# An antibody against a charged surface of a Bartonella DUF2853 protein

How does an antibody grip a surface where acids and bases sit side by side? Charged groups are comfortable in water, and burying them is costly unless each finds a suitable partner. Our target, a DUF2853 family protein from Bartonella, poses this problem with a highly charged loop beside helices that expose some nonpolar side chains.

Here is the target: MTNDLADIKLYDPNPDEAAIERLRHRLALVMKKQDASLVATSDPQELERVEKWVQDILGADEQSAKRSVLKVANMMSGDRRKSRMTFYYLIARQLNALHKI

And here is the starting antibody Fv: VH: EVQLVQSGAEVKKPGSSVKVSCKASGYTFTNVIYSWVRQAPGQGLEWMGEIDIYYGDTYYAQKFQGRVTITADESTSTAYMELSSLRSEDTAVYYCARSDSRYPSNPPYWGQGTLVTVSS VL: NFMLTQPHSVSESPGKTVTISCTRSSGLIELNAVQWYQQRPGSAPTTVIYRNSNRPSGVPDRFSGSIDSSSNSASLTISGLKTEDEADYYCQSKDDKLDLDVFGGGTKLTVL

Backbone model:
């Protein structure tokens, strides 16, 4: 069983724990759906949904959202089960947007 | 520093099986993937399959599906690859490689290789 | 089910720069990290580049890796070429759809 904080610490040893808690609350409804705890980076529609969230919530433009999603997908490419919490946290950190969560 | 030490060379008859070991040292045997890659004489590198230790999942190249079994023993930090129904074209050097399962901070590390010769 | 295509061989003189390409036939080069391995005759492969552009400890900074979205390819560049760089070089990445590893066919680098 993966702990969100422990999972994120693999990528960010000193994470913003308050941002993690805000993100957990923000994603709580999404993650109650049975297939929503993981991100399928092989699915273009999944990537488009993440890109829209990045634009809407983090205020990124379309190109920055697209680049950050691809970069985090690449960072996590060794993990066959990519946690949605970790994926979204790393995008926000990549964009210096943890405060916007 | 990670070191991967593989078992010694083997000579096998057609139709038999071989089990190659790969012992890791230098840090914990978790959050890692062990991959098996072979190289026939004068040929390139060919991925056979892998085991993700964190999830406990195994993946096999279609070519080897049904003949290869990849396992691990966490208590001894050792990964294994067993290839059955050996044929002469299975003569190759078999490598193990270790990479990060989730955290991509480390480069892949390679074992020294194990020569398996299949002949009568 | 994609391929990574490398030139069969490349050659260059000591002190010069060589670039070895690795072109992905389908799926985006950016989605999966590209590794580069060096293999000298009779030896096991060693990692010279991982995650597109990172050098492992002990690998000289004259080795560099990059990706190019427009050509859907990765490149290994070796500057200040030395005779000890003569080896086979392999790129590697994952299959987007099957989560399987794929190796390029390998490139023999000759230093003349």
């Amino acid at each position: 069983m993966t702990n969100d904080l422990a999972d994120i610490k693999l990528y960010d040893p000193n994470p913003d724990e308050a941002a993690i808690e805000r993100l957990r609350h923000r994603l709580a409804l999404v993650m109650k759906k049975q297939d929503a705890s993981l991100v399928a980076t092989s699915d273009p529609q999944e990537l488009e949904r993440v890109e829209k969230w990045v634009q809407d919530i983090l205020g990124a433009d379309e190109q920055s959202a697209k680049r950050s999603v691809l970069k985090v997908a690449n960072m996590m490419s060794g993990d066959r089960r990519k946690s949605r919490m970790t994926f979204y946290y790393l995008i926000a950190r990549q964009l210096n947007a943890l405060h916007k969560i | 520093e990670v070191q991967l030490v593989q078992s010694g060379a083997e000579v096998k008859k057609p139709g038999s099986s071989v089990k190659v070991s790969c012992k890791a040292s230098g840090y914990t045997f978790t959050n890692v993937i062990y991959s098996w890659v072979r190289q026939a004489p004068g040929q390139g590198l060919e991925w056979m399959g892998e085991i993700d230790i964190y999830y406990g999942d195994t993946y096999y190249a279609q070519k080897f599906q049904g003949r290869v079994t990849i396992t691990a023993d966490e208590s001894t930090s050792t990964a294994y690859m067993e290839l059955s129904s050996l044929r002469s074209e299975d003569t190759a050097v078999y490598y193990c490689a270790r990479s990060d399962s989730r955290y991509p901070s480390n480069p892949p590390y390679w074992g020294q290789g194990t020569l398996v010769t299949v002949s009568s | 089910n994609f391929m990574l295509t490398q030139p069969h061989s490349v050659s260059e003189s000591p002190g010069k720069t060589v670039t070895i390409s690795c072109t992905r036939s389908s799926g985006l080069i950016e989605l999966n990290a590209v590794q580069w391995y060096q293999q000298r005759p009779g030896s096991a492969p060693t990692t010279v580049i991982y995650r597109n552009s990172n050098r492992p400890s002990g690998v000289p900074d004259r080795f560099s890796g990059s990706i190019d979205s427009s050509s859907n390819s990765a490149s290994l560049t070796i500057s200040g070429l030395k005779t000890e760089d003569e080896a086979d070089y392999y790129c590697q990445s994952k299959d987007d759809k099957l989560d399987l590893d794929v190796f390029g066919g390998g490139t023999k680098l000759t230093v003349l």

Residues are numbered sequentially along each chain, without an antibody numbering scheme. All the structures and binding effects here are computed, and only experiments could confirm them.

In the starting model, the heavy chain faces target Asp79, Arg80 and Arg81 in the loop, along with Asp7, Leu10 and Tyr11 on a helix. The light chain meets target Leu70, Asn74, Ser77 and Arg80. Each step modifies the running best, initially this design, and is compared with it.

## The heavy-chain loops and their light-chain neighbors

We begin with heavy-chain Y55D and Y59D in CDR-H2, and predicted affinity falls sharply. Before the change, heavy-chain Tyr55 hydrogen-bonds to target Asp79 and lies against Asp79 and Arg81, while heavy-chain Tyr59 rests on target Arg80. The variant cannot be placed reliably. Acids might seem to suit those arginines, but these remove aromatic surface and may be repelled by Asp79 and by the antibody's own acids.

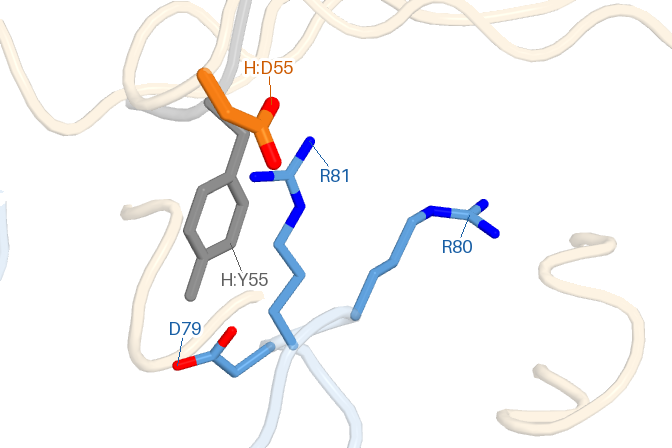
Heavy-chain Y55D is overlaid on the earlier pose, with the old side chain gray, the new one orange, and target Asp79, Arg80 and Arg81 blue. Throughout, dashed lines are the polar contacts of just the one model drawn; only those that persist from model to model count as bonds in the text.

Step two, heavy-chain R102Y with Y103P in CDR-H3, is computed to be strongly unfavorable. Heavy-chain Arg102 ordinarily forms a salt bridge with target Asp7 and leans on Leu10 and Asp79, while its neighbor Tyr103 meets target Tyr11. No dependable pose emerges, but chemistry suggests reasons: tyrosine cannot replace the charge, and proline restricts the backbone.

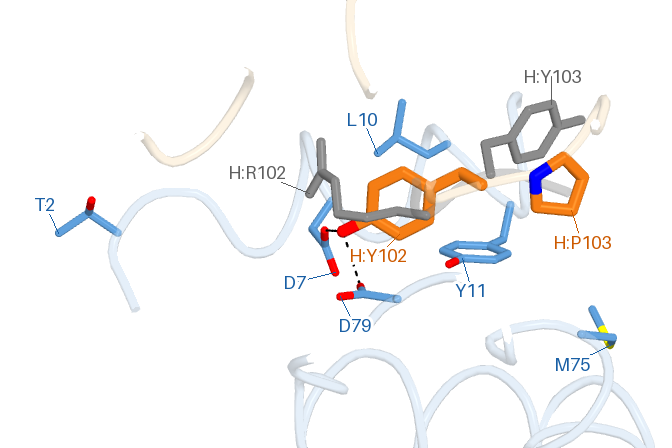
Heavy-chain R102Y and Y103P appear with target Asp7, Leu10, Tyr11 and Asp79.

Next, heavy-chain Y54E with R102N scores far below the running best. Heavy-chain Tyr54, in CDR-H2, has no persistent contact to lose, whereas asparagine at 102 cannot keep the salt bridge to target Asp7. Suspicion falls on the lost arginine, although the pose is uncertain and the added glutamate could also matter.

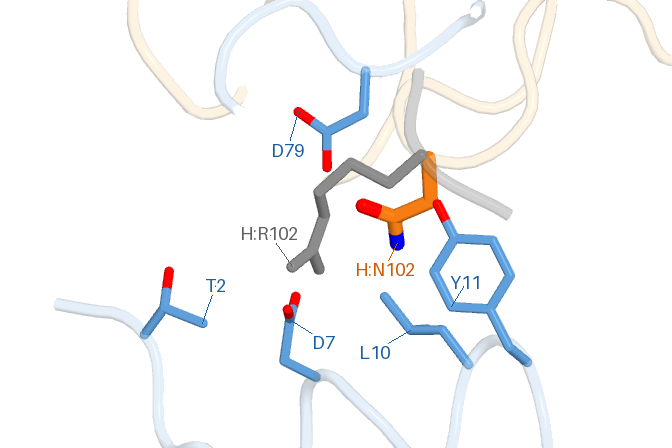
Heavy-chain R102N is superimposed on the earlier pose near target Asp7, Leu10 and Asp79.

Step four pairs heavy-chain N31D with light-chain A33Y, and is predicted to destabilize the complex severely. Heavy-chain Asn31 in CDR-H1 only grazes target Leu10, and light-chain Ala33 in CDR-L1 hydrogen-bonds through its backbone to target Ser77. A bulky tyrosine might crowd that close approach, but without a trustworthy pose this is conjecture.

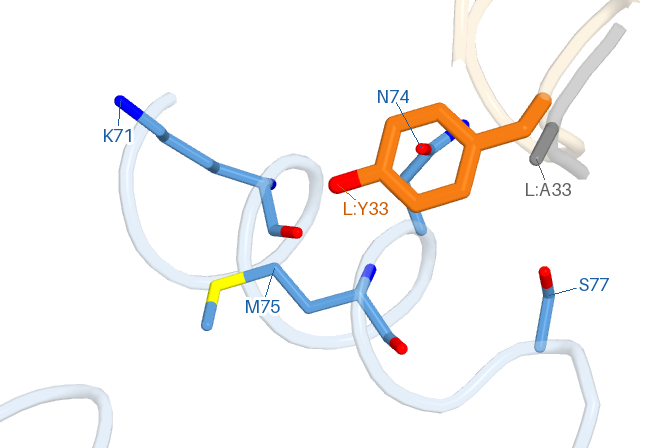
Light-chain A33Y is laid over the earlier pose beside target Asn74, Met75 and Ser77.

With heavy-chain R102N and Y103F, predicted affinity decreases steeply. The binding geometry is unresolved. Phenylalanine retains a ring that could meet target Tyr11, so the missing salt bridge to target Asp7 is the likelier explanation.

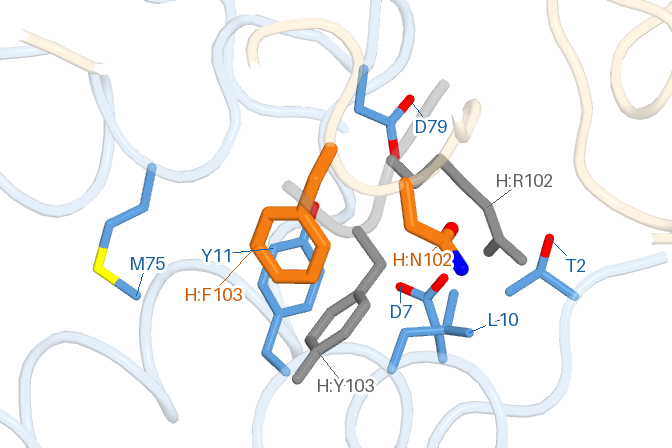
Heavy-chain R102N and Y103F are placed on the earlier pose with target Asp7, Leu10, Tyr11 and Asp79.

Step six combines heavy-chain Y55Q with light-chain N52Q in CDR-L2, and predicted affinity falls. Heavy-chain Gln55 keeps none of the tyrosine's contacts with target Asp79 and Arg81, and light-chain residue 52 merely brushes target Ser77 instead of Asn74. The antibody shifts, and target Arg81 trades its salt bridge with heavy-chain Asp57 for one with Asp52. Heavy-chain Tyr103 leaves target Tyr11, and light-chain Ala33 loses its bond to Ser77, so the cost may be spread across the interface.

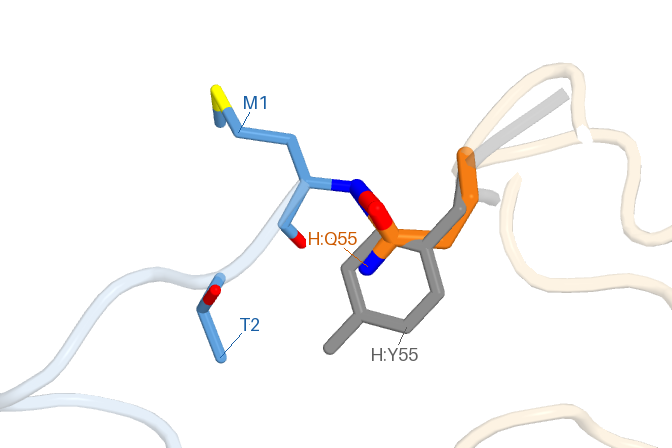
Heavy-chain Y55Q is shown near target Met1 and Thr2, with the old antibody overlaid on the new pose.

Back in CDR-H3, heavy-chain D100V with P104I scores far below the running best. The original aspartate and proline only skim target Gly78 and Met75, respectively, and the variant has no reliable pose. Direct contacts do not explain this loss. Perhaps these residues shape the loop.

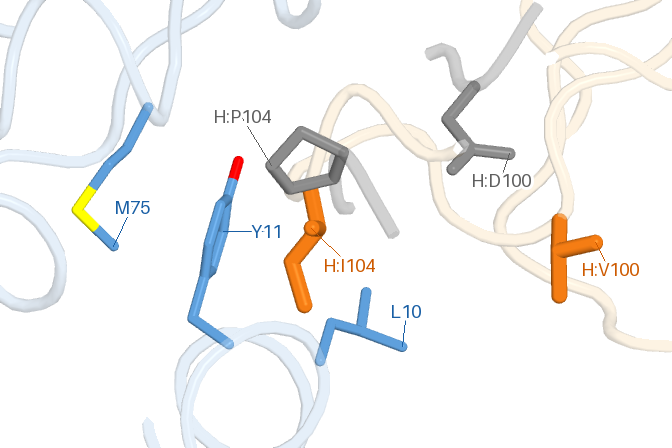
Heavy-chain D100V and P104I appear with target Leu10, Tyr11 and Met75.

Heavy-chain Y54F alone leaves predicted affinity about level. Without its hydroxyl, the previously idle ring settles against target Leu10. Meanwhile, a backbone hydrogen bond to target Arg80 passes from light-chain Asp99 to Asp95, and light-chain Glu30 loses its bond to target Asn74. Gains and losses may cancel, and the starting design remains the running best.

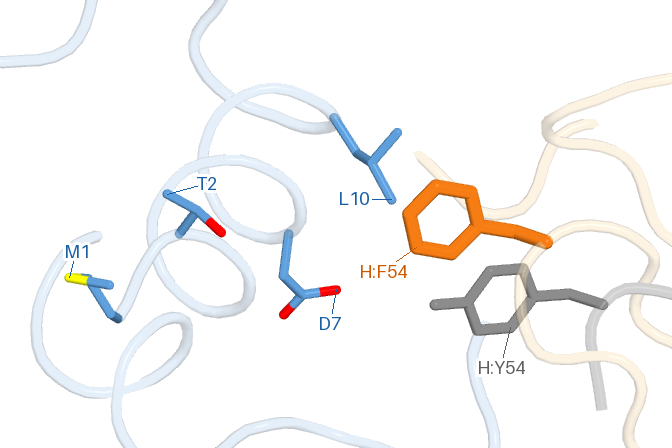
Heavy-chain Y54F is drawn with target Met1, Thr2, Asp7 and Leu10.

## The light chain and the target's central loop

Step nine is light-chain L100A in CDR-L3, and predicted affinity rises. The leucine makes only glancing contact with target Arg80, and alanine makes no lasting contact at all. Elsewhere, heavy-chain Arg102 gains a backbone-to-backbone hydrogen bond with target Gly78, while light-chain Asp99 loses its backbone bond to Arg80. The effect looks indirect, possibly because less bulk lets neighboring loops settle. We carry this change forward.

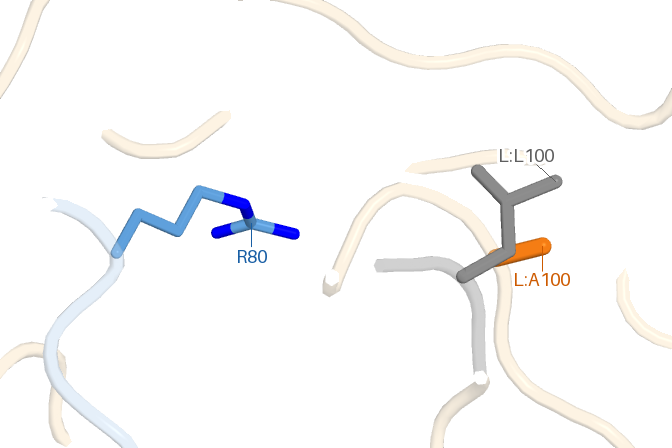
Light-chain L100A is shown beside target Arg80.

Heavy-chain Y55N with light-chain A33H scores about the same as this new running best. Where light-chain Ala33 now only brushes the target, histidine hydrogen-bonds to target Ser77 and nestles against Ser77 and Gly78. But heavy-chain Asn55 gives up the tyrosine's hold on target Asp79 and Arg81, and the pose moves. One change may offset the other, and neither is kept.

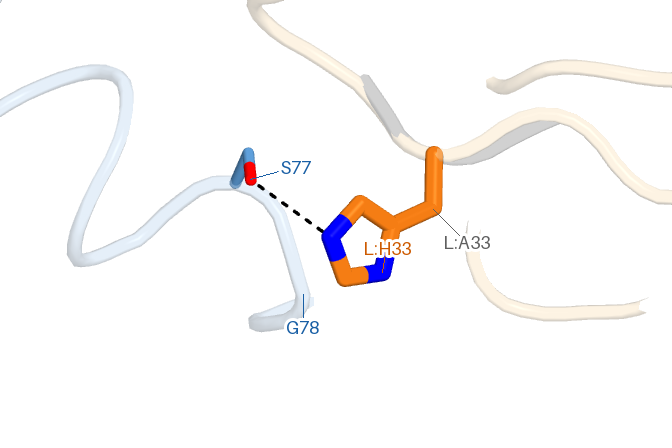
Light-chain A33H appears with target Ser77 and Gly78, with the old antibody superimposed on the new pose.

Step eleven, heavy-chain R102Y with light-chain L31Q, is computed to be highly unfavorable. In the running best, heavy-chain Arg102 forms salt bridges with target Asp7 and Asp79, and light-chain Leu31 sits against target Leu47 and Leu70. The variant finds no convincing pose. Losing the charge pairing, the nonpolar contact, or both could account for that.

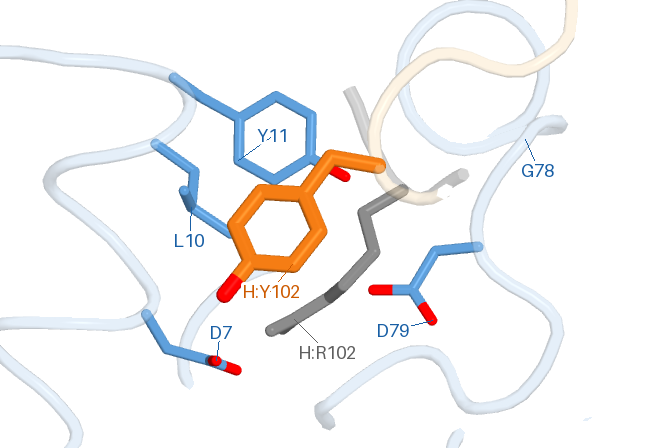
Heavy-chain R102Y is overlaid on the earlier pose among target Asp7, Leu10, Gly78 and Asp79.

## Around target Arg80 and Arg81

With heavy-chain S101A and Y103L, predicted affinity increases. Heavy-chain Ser101 by now only grazes target Gly78, whereas alanine makes a backbone-to-backbone hydrogen bond with target Arg80. Heavy-chain Leu103 preserves the tyrosine's packing against target Leu10 and Tyr11, and adds a backbone bond to Asp79. As the pose shifts, target Arg81 leaves heavy-chain Asp57 for Glu50 and Tyr59, and heavy-chain Tyr55 releases target Asp79. Smaller side chains may let the backbones fit together better, though we cannot credit either change alone. Both join the running best.

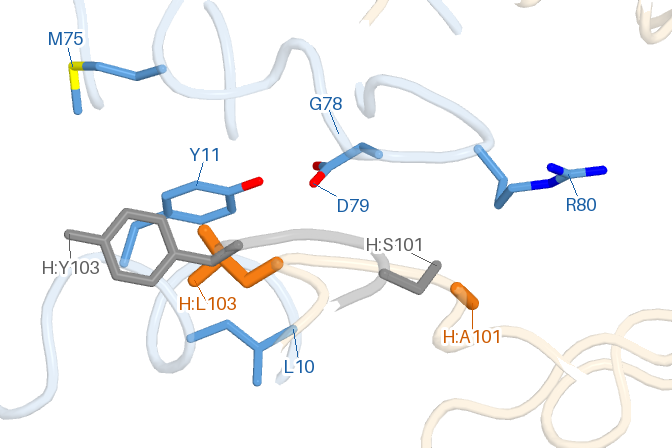
Heavy-chain S101A and Y103L are drawn with target Leu10, Tyr11, Gly78, Asp79 and Arg80.

Step thirteen, heavy-chain Y59Q with A101V, is predicted to stabilize the complex. Valine keeps the backbone bond to target Arg80 and adds packing against Arg81, while glutamine drops the tyrosine's contacts with Arg81. That target arginine now lies against heavy-chain Ile33 and pairs with Asp57 instead of Glu50. This plausibly suits an arginine, offering nonpolar cover for its stem and an acid for its tip. Both changes are kept.

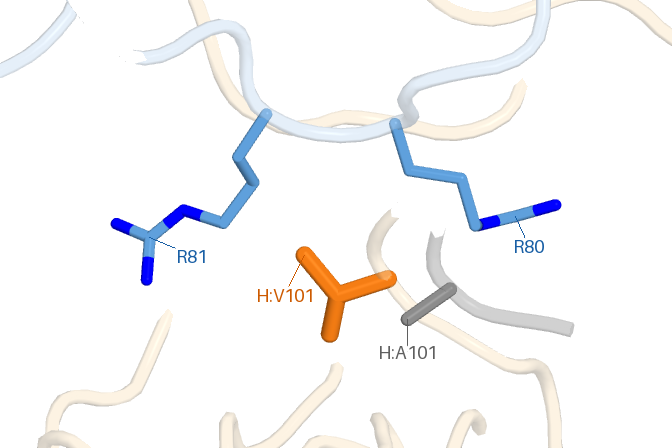
Heavy-chain A101V is shown with target Arg80 and Arg81.

Heavy-chain Q59Y then restores the tyrosine alone, and predicted affinity decreases. Unlike glutamine, the ring contacts target Arg81, which returns to heavy-chain Glu50 and loses contacts with heavy-chain Ile33, Asp52 and Asp57. So glutamine is preferred in this background despite having no stable contact, perhaps because tyrosine draws the arginine away from better partners.

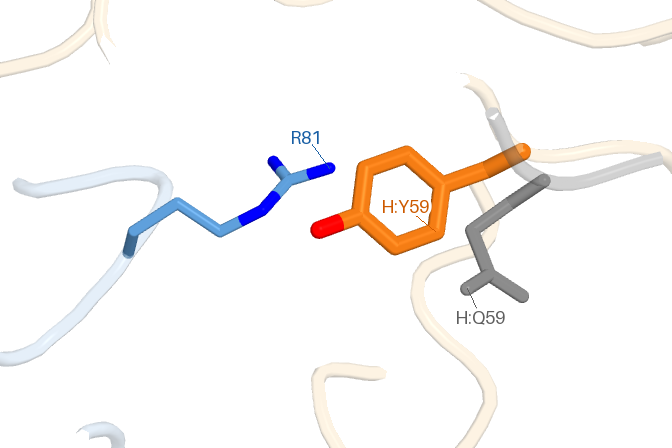
Heavy-chain Q59Y appears next to target Arg81.

Step fifteen makes heavy-chain Y55N and V101S, and predicted affinity falls a long way. Heavy-chain position 55 touches the target only lightly, before and after. Serine at 101 retains the backbone bond to target Arg80 but loses valine's packing against Arg81. That loss is the likelier cause, although the pairing prevents a firm assignment.

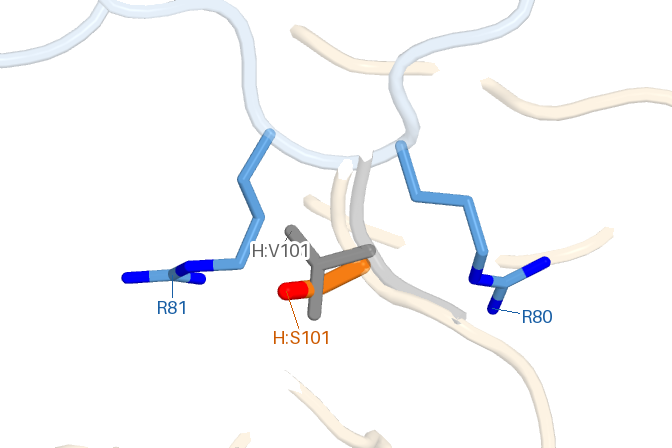
Heavy-chain V101S is drawn with target Arg80 and Arg81.

## The interface as a whole

The best design of the series comes from step thirteen, and its predicted affinity is far above that of the start. It carries heavy-chain Y59Q, S101V and Y103L, together with light-chain L100A.

Here is its sequence: VH: EVQLVQSGAEVKKPGSSVKVSCKASGYTFTNVIYSWVRQAPGQGLEWMGEIDIYYGDTQYAQKFQGRVTITADESTSTAYMELSSLRSEDTAVYYCARSDVRLPSNPPYWGQGTLVTVSS VL: NFMLTQPHSVSESPGKTVTISCTRSSGLIELNAVQWYQQRPGSAPTTVIYRNSNRPSGVPDRFSGSIDSSSNSASLTISGLKTEDEADYYCQSKDDKLDADVFGGGTKLTVL

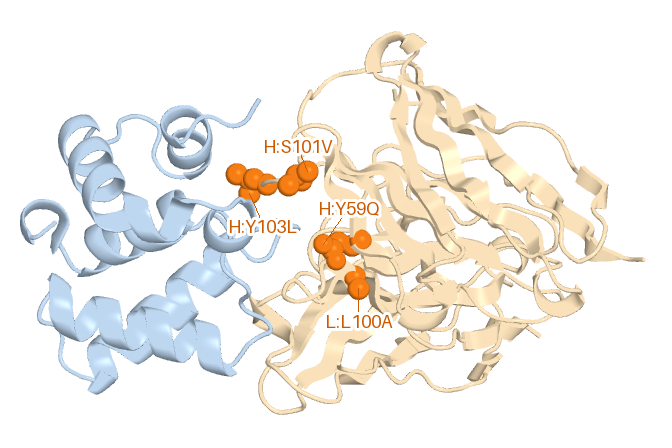
The whole final complex shows the target in pale blue, the antibody in pale orange, and side chains that differ from the start as orange spheres.

So what does this target want? The predictions favor matched charges with nonpolar support. Heavy-chain Arg102 pairs with target Asp7, and a leucine at heavy-chain 103 covers target Leu10 and Tyr11. Target Arg81 takes packing from heavy-chain Ile33 and Val101, and negative charge from heavy-chain Asp52 and Asp57 and light-chain Asp99. Light-chain Asp101, Asp96 and Lys97 pair with target Arg80, Lys82 and Asp43, respectively, although no step tests them.

At the margins, the predictions favor a small alanine at light-chain 100 and, alongside heavy-chain Val101, glutamine over tyrosine at heavy-chain 59. On the evidence of paired changes, they disfavor replacing heavy-chain Arg102, exchanging heavy-chain Asp100 and Pro104 for branched hydrophobic residues, putting acids at heavy-chain 55 and 59, and returning heavy-chain Val101 to serine.